A surface that mixes exposed hydrocarbon, charges of both signs and the backbone of a beta strand makes conflicting demands on a binder, which must cover the nonpolar patches without depriving the polar groups of partners. The site considered here, on a NIPSNAP domain-containing protein from Hyphomicrobiales, is of this kind. Every structure and binding outcome that follows is computed, and none is measured.

The target sequence is: MNIAGTGPGVSPGPPVLIPQVHRANDRPFVSTFPKGEAKKETDETMIYELRIYDCLPGRLPALLKRFSDQTLAIWERHGIRQAGFFTTAIGENSNRLTYFLAWESLAEREAKWAAFVTDPAWHRARDESERDGQIIANISSQLLTPTAFSSVR

The starting binder, a 72-residue miniprotein, is: QEEQDVENMTLDEVRQALLVSEDPDAPVDPEYRKKLMIAYKRMAASRSGVSYEKAMGMSLAEVLELMLKLSQ

Modelled complex:
Amino acid sequence: MNIAGTGPGVSPGPPVLIPQVHRANDRPFVSTFPKGEAKKETDETMIYELRIYDCLPGRLPALLKRFSDQTLAIWERHGIRQAGFFTTAIGENSNRLTYFLAWESLAEREAKWAAFVTDPAWHRARDESERDGQIIANISSQLLTPTAFSSVR
Amino acid sequence: QEEQDVENMTLDEVRQALLVSEDPDAPVDPEYRKKLMIAYKRMAASRSGVSYEKAMGMSLAEVLELMLKLSQ
């Protein structure tokens, strides 16, 4: 069994507590994504995916370089939308990359992620980045819906 | 990477493991992933009331959508 990390490490920030469905009243005046009548996730709000990579000691720079040099371009080819990349300036783990992806639907996610993970260009990039050893010690992932009051929808 | 006894995992543990298993930086034993998928679909059937047979025929995206709607 080759699971690099099976439990989440120390997670930044609180969990997402509020479902994205908040139809108690009319649309807010300030909205990036208008609500529709269909209860689909594609037109009213996005689904966000939080991924947290805890790196082995000294290996975060290699991960950042792989993303900047290779992974982002590969994602662009597959239509995978990134929604922010962060390292920890002050907090629980300075050897961590925290990032978000944005999906219009879980079906979109399934199709595009499958295409990405089988892309030979990505496999070559990962192999190159790990010539000096393993980068990632632990991974956690969550699918999130924005709250009604979120400026990111 | 360590296999866990899937039959003793909670719903949240199974979901977390499935999402992690989809990350290409986390090479996961395909048989372990199959066990996780079956467990999740069984839990989804139990929680939603859809039949076990229907749940086994659903894609992961369909099961995740079903479970997301139940949490709302």

The binder's first helix lies along the target strand from I139 to L143. The following loop, around binder positions 22 to 25, sits among the target's R51, R66, R109, W113 and W122, and the fourth helix rests against the target's L106 and E110. Each step makes one or more replacements in the parent sequence, the best design up to that point, and is compared with it. Replacements always refer to the binder.

The first step, Q16->E/Y52->E/E62->K/L68->M, is predicted to tighten the binder's hold on the target. Binder position 16, in the first helix, keeps its hydrogen bond to the backbone of target S141, while positions 52 and 62 have no lasting contact before or after. In the fourth helix, L68 lies against target T145, whereas M68 meets L106 in a shifted pose. A flexible methionine plausibly suits that nonpolar partner, although its contribution is not isolated. All four replacements enter the parent sequence.

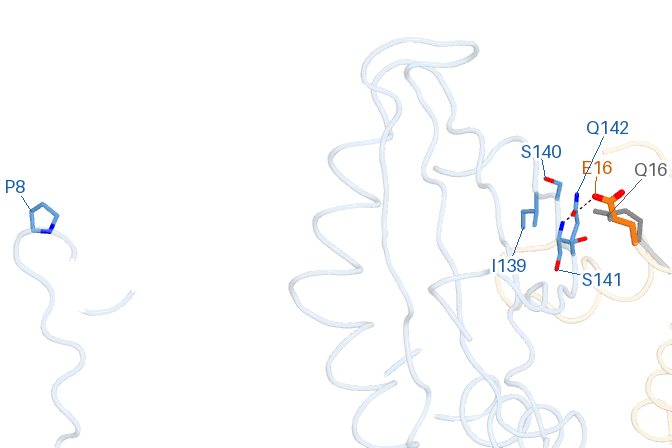
Q16->E is shown near target I139, S140, S141 and Q142, with the old side chain in gray, the new one in orange and target residues in blue. Throughout, dashed lines are the polar contacts of just the one model drawn; the text follows the consensus of the predictions, so the two can differ.

In the presence of E22->R/P24->V/A26->Q/E65->N, predicted binding is greatly diminished, and the binder cannot be placed reliably. In the parent, binder E22 forms a salt bridge with target R109, and P24 nestles among W113, F116, V117 and W122, while A26 and E65 only graze the target. Arginine would face a like charge, and valine would relax the backbone constraint of proline. Either could disturb the loop, but their effects cannot be separated, and the set is discarded.

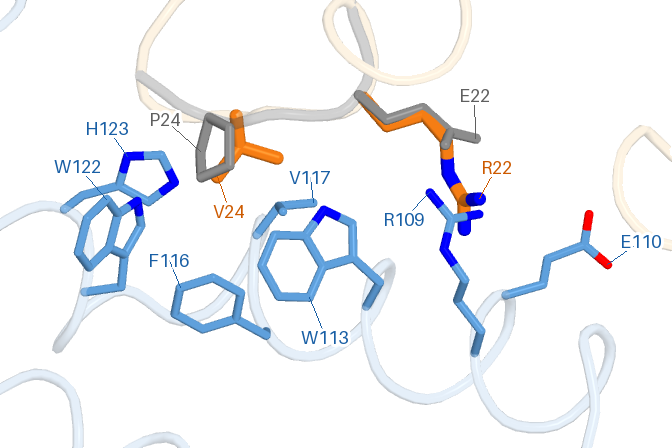
P24->V and E22->R are laid onto the earlier pose, beside target R109, W113, F116, V117 and W122.

E16->A/A26->L/S59->T/M68->F seems to diminish the computed affinity. Alanine gives up the hydrogen bond to target S141, and F68 only brushes T145 where methionine engaged L106. Binder position 59 stays marginal to target E110. L26 gains contact with target I136, N138 and I139, but binder D23 loses its side-on contact with R51 and Y53, so the larger residue may unsettle its own loop. The parent is retained.

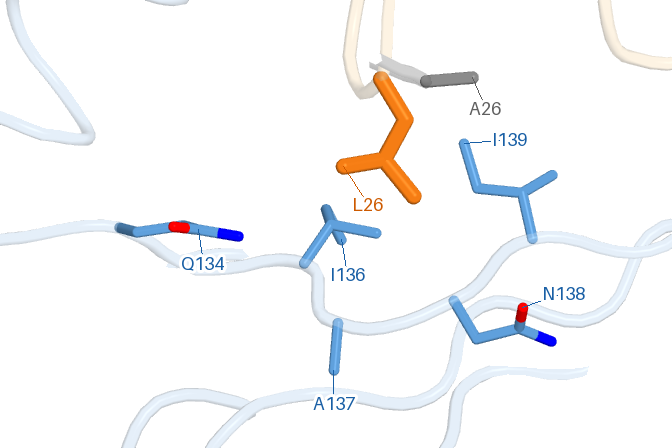
A26->L is shown with target I136, A137, N138 and I139.

Given L19->Y/V20->D/A61->D/M68->E, predicted binding drops steeply, and no dependable complex emerges. In the parent, binder L19 and V20 cover the target strand from I139 to L143, A61 sits against L106 and E110, and M68 against L106. The variant puts carboxylates on nonpolar surface, including one beside the acidic E110, and adds a bulky ring at the strand. The cost of stripping water from those charges is a likely contributor. None of the replacements is kept.

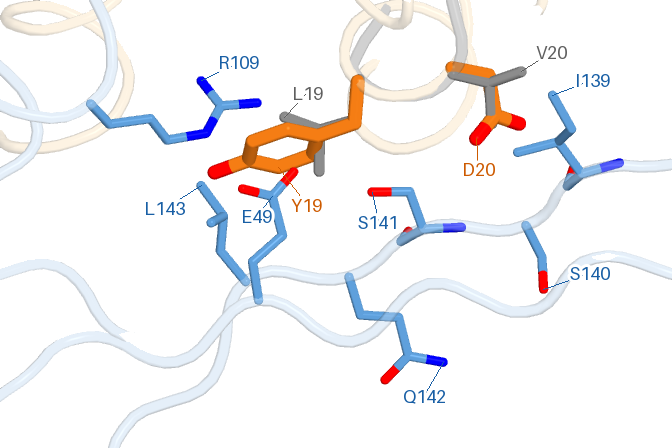
L19->Y and V20->D are laid onto the earlier pose, along target I139 to L143.

Q1->M leaves the modelled hold on the target about as it was. The binder's terminal glutamine forms a hydrogen bond with the backbone of target I139, whereas methionine finds no regular partner. That bond appears dispensable, as is reasonable for a mobile chain end, and the parent keeps Q1.

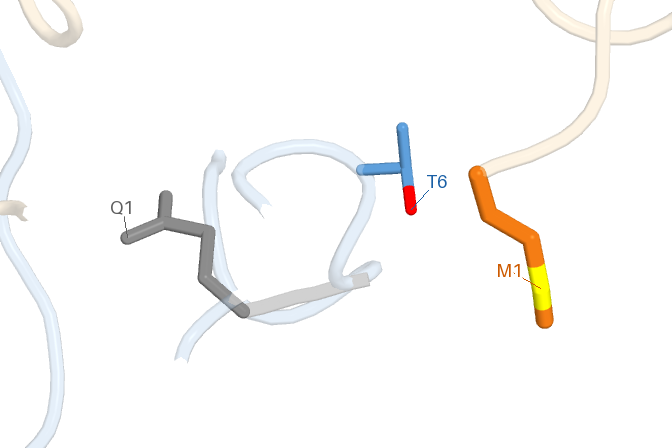
Q1->M is shown near target T6, with the old binder laid onto the new pose.

With L19->Y/A26->Q/L64->W, binding appears greatly diminished in the prediction, which yields no trustworthy pose. The parent's L19 rests on target S141, Q142 and L143, its A26 just reaches I139, and its L64 lightly meets L106, R109 and L143. Each replacement adds volume, so crowding is a plausible cause. Y19 and Q26 have each appeared in an earlier unfavorable set, but neither is tested alone. The parent stands.

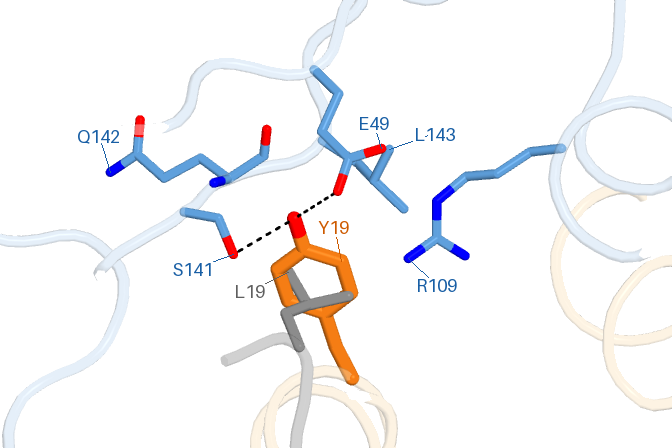
L19->Y is shown among target R109, S141, Q142 and L143.

P27->G seems to enhance the predicted affinity. Neither residue at this loop position makes lasting contact with the target, and the contacts do not explain the gain: binder L19, D23 and P24 actually lose some contact with target Q142, Y53 and W113, respectively. Glycine permits backbone angles forbidden to proline and may let the loop settle with less strain. G27 joins the parent sequence.

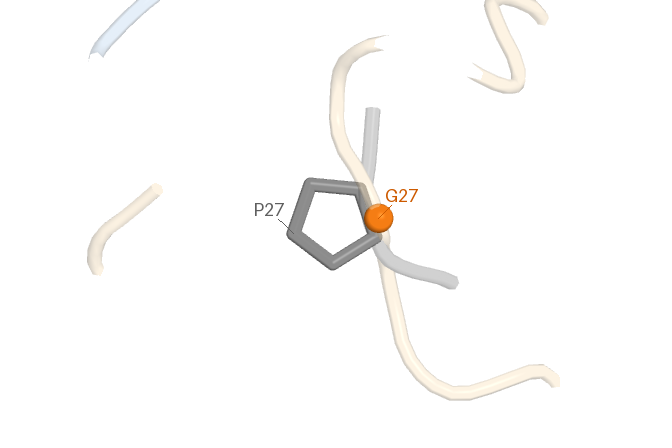
P27->G is shown with no target residue close enough to be drawn.

Computed binding falls given E16->H/P24->D/S59->A/A61->S, despite new hydrogen bonds from binder H16 to the target's S141 backbone, from D24 to W122 and from S61 to E110. Position 59 remains peripheral. The proline at 24 had lain against target V117 and W122, and aspartate brings a charge to that largely nonpolar surface. The new bonds may not repay the loss of hydration and loop rigidity. The set is not carried forward.

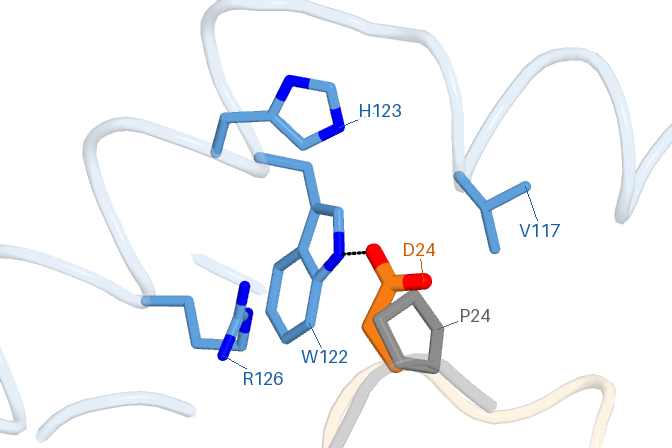
P24->D is shown beside target V117, W122, H123 and R126.

E16->S/V20->I/S59->D/A61->R loosens the predicted hold. Binder position 16 remains marginal, and I20 extends the valine's coverage of the strand to target S141. R61 forms a salt bridge with target E110 but gives up the backbone hydrogen bond that A61 made to it, and D59 places a like charge near the same glutamate. Elsewhere, binder E22 loses its bonds to target R109 and W113. Repulsion and rearrangement may together outweigh the new ion pair, and the parent is unchanged.

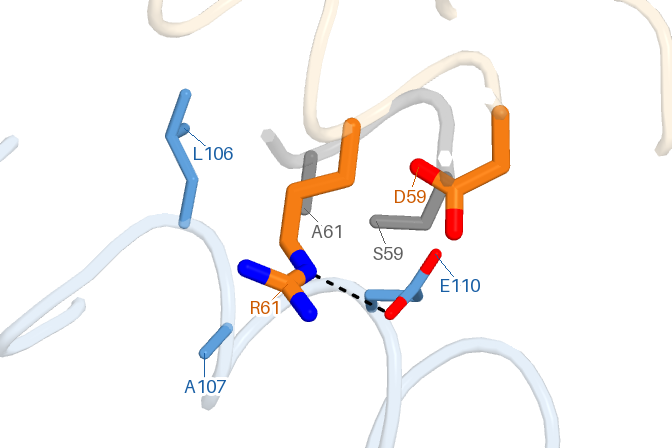
A61->R and S59->D are shown with target L106, A107 and E110.

In the presence of E22->Q, modelled binding appears essentially unaffected. The salt bridge to target R109 becomes a neutral hydrogen bond, and the backbone hydrogen bond to W113 persists. A negative charge at this binder position therefore seems unnecessary. E22 stays in the parent.

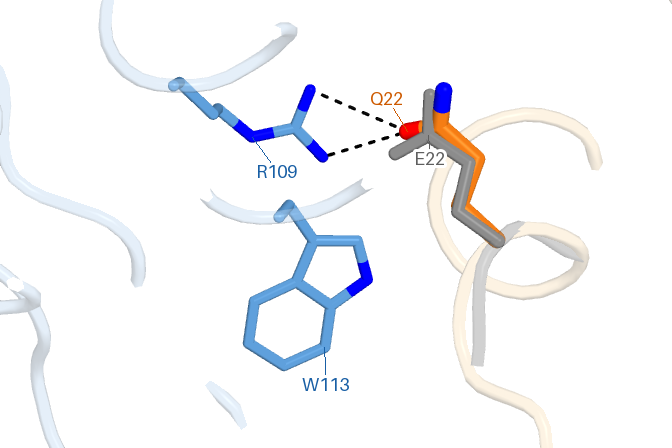
E22->Q is shown beside target R109 and W113.

D23->M/P24->D/D25->Q seems to diminish the predicted affinity severely, leaving the binder without a credible placement. In the parent, binder D23 pairs with target R51 and forms a hydrogen bond with Y53, P24 covers V117 and W122, and D25 pairs with R66 and R126. The variant removes the carboxylates that face the arginines and puts one on the nonpolar patch between them. The loop's acid, proline, acid pattern probably matters as a whole, and it is retained.

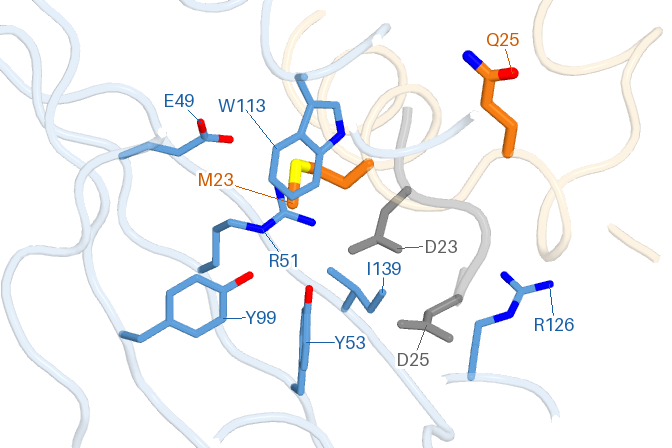
D23->M and D25->Q are laid onto the earlier pose, near target R51, Y53, W113 and R126.

Given E65->P alone, predicted binding drops sharply. Proline still touches target L106, as glutamate did, but it lacks the amide hydrogen needed within the binder's fourth helix. Nearby, binder A61 loses its backbone hydrogen bond to target E110, which is consistent with a distorted helix. The replacement is rejected.

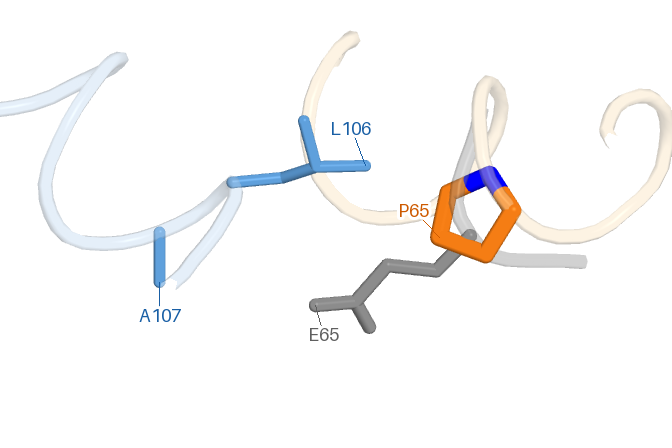
E65->P is shown next to target L106 and A107.

R15->E/E22->D/S71->K makes the computed hold on the target tighter. Binder positions 15 and 71, both helical, have no lasting target contact in either form. The shorter D22 gives up the bonds to target R109 and W113 and only skims W113 and V117. Meanwhile, the backbone of binder L19 gains a hydrogen bond to R109, and V20 reaches S141, though Q1 and D23 shed some contacts. The first helix may be better seated, but no single replacement can be credited. All three pass into the parent sequence.

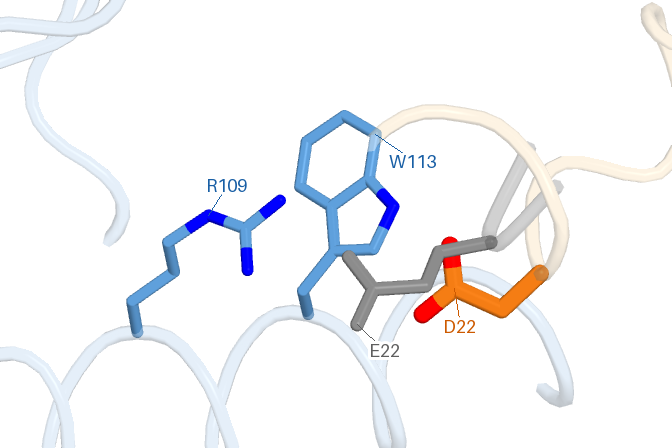
E22->D is shown beside target R109 and W113.

With A26->N, binding appears diminished in the model. Both side chains make only glancing contact with target I139, so the contacts offer no explanation. Glutamine and leucine here also belonged to unfavorable sets, which suggests that this part of the binder loop prefers a small residue. Alanine remains.

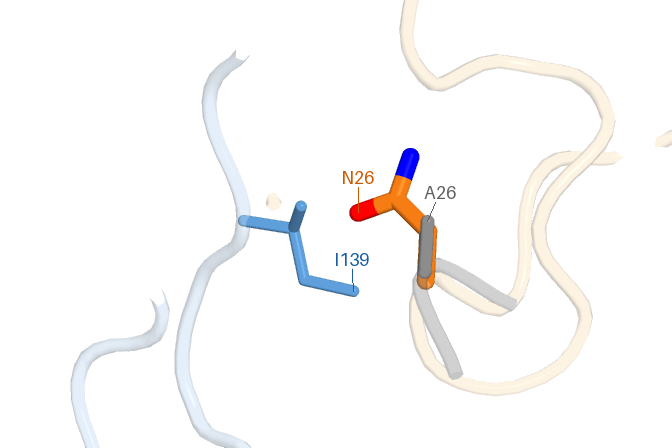
A26->N is shown near target I139.

D23->E seems to lower the predicted affinity. Glutamate preserves the salt bridge with target R51 and adds contact with I139, so charge alone is insufficient. The extra methylene may force the loop to adjust, or cost more conformational freedom on binding. The parent keeps aspartate.

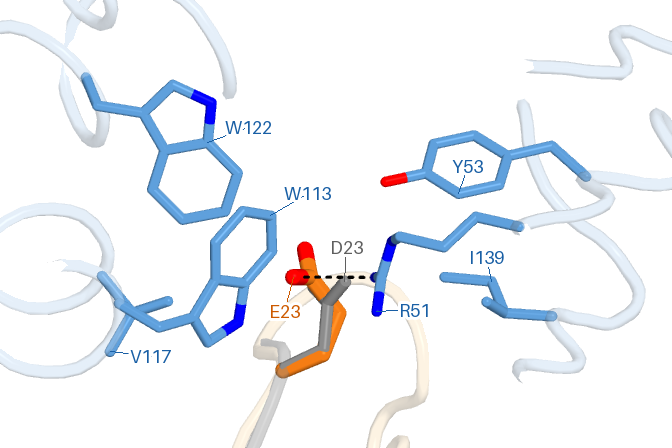
D23->E is shown among target R51, Y53, W113 and I139.

Modelled binding stays about level given E2->L/E7->D/E16->N. Binder positions 2 and 7 are free of persistent target contact before and after. E16 has by now lost its hold on the strand, and asparagine only grazes target S141 and Q142. These positions appear to contribute little, and the parent is left as it is.

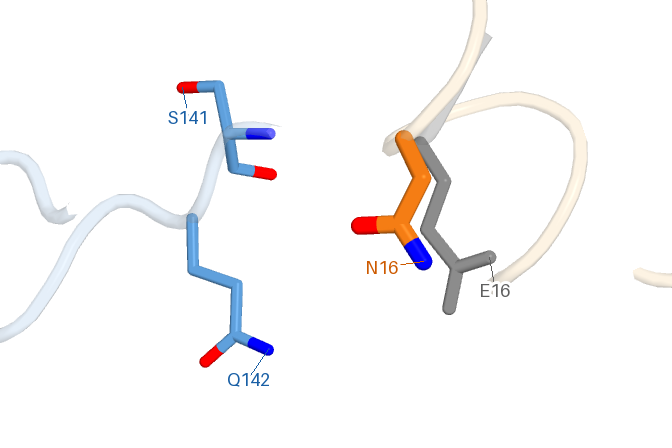
E16->N is shown near target S141 and Q142.

M58->W/E65->D/M68->Y leaves the predicted hold looser. Binder position 58 stays clear of the target, the shorter D65 largely withdraws from target L106, and Y68 rests on T145 instead of L106, much as phenylalanine did earlier. Uncovering that leucine is a reasonable explanation, although the replacements are not tested separately. The set is discarded.

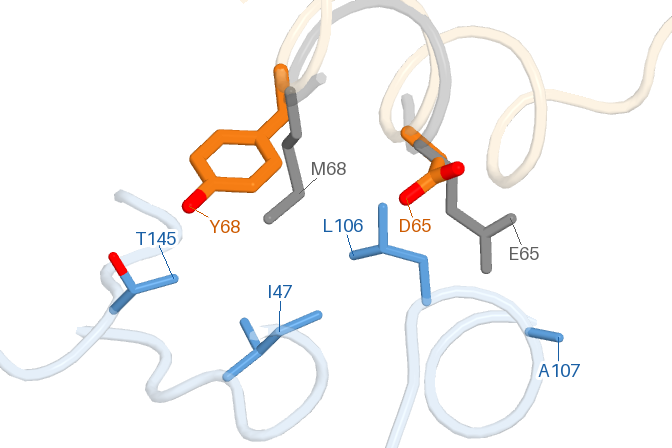
M68->Y and E65->D are shown with target I47, L106, A107 and T145.

The best design overall thus carries R15->E/Q16->E/E22->D/P27->G/Y52->E/E62->K/L68->M/S71->K. It is predicted to bind far better than the starting binder, with a confidently modelled interface.

Its sequence is: QEEQDVENMTLDEVEEALLVSDDPDAGVDPEYRKKLMIAYKRMAASRSGVSEEKAMGMSLAKVLELMMKLKQ

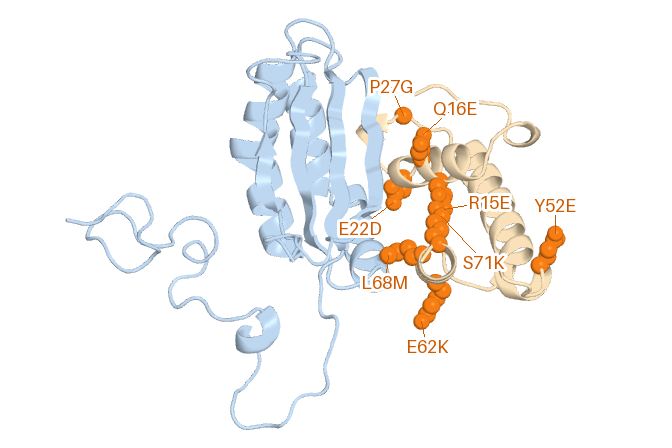
The final complex is shown with the target in pale blue, the binder in pale orange and the side chains that differ from the start as orange spheres.

The predictions favor a binder that engages three parts of this target. Along the strand from I139 to L143, they favor aliphatic side chains at binder positions 19 and 20, with the backbone of L19 bonded to target R109. In the loop, they favor a short carboxylate at 23 for target R51, proline at 24 against V117 and W122, and aspartate at 25 for R66 and R126, despite the nearby E130. A small residue at 26 and glycine at 27 appear to support this arrangement, while position 22 needs no salt bridge. Around target L106, they favor an intact fourth helix, with A61 close to E110 and with L64, the long side chain of E65 and the flexible M68 covering the leucine.

The clearest things to avoid, each tested alone, are proline at 65, glutamate at 23 and asparagine at 26. Combined replacements argue more tentatively against aromatic residues at 19, 64 and 68, and against carboxylates on the nonpolar patches or beside target E110. Added hydrogen bonds and salt bridges do not by themselves improve predicted binding at this site, which appears to depend more on side chains of the appropriate size and on the backbone that presents them.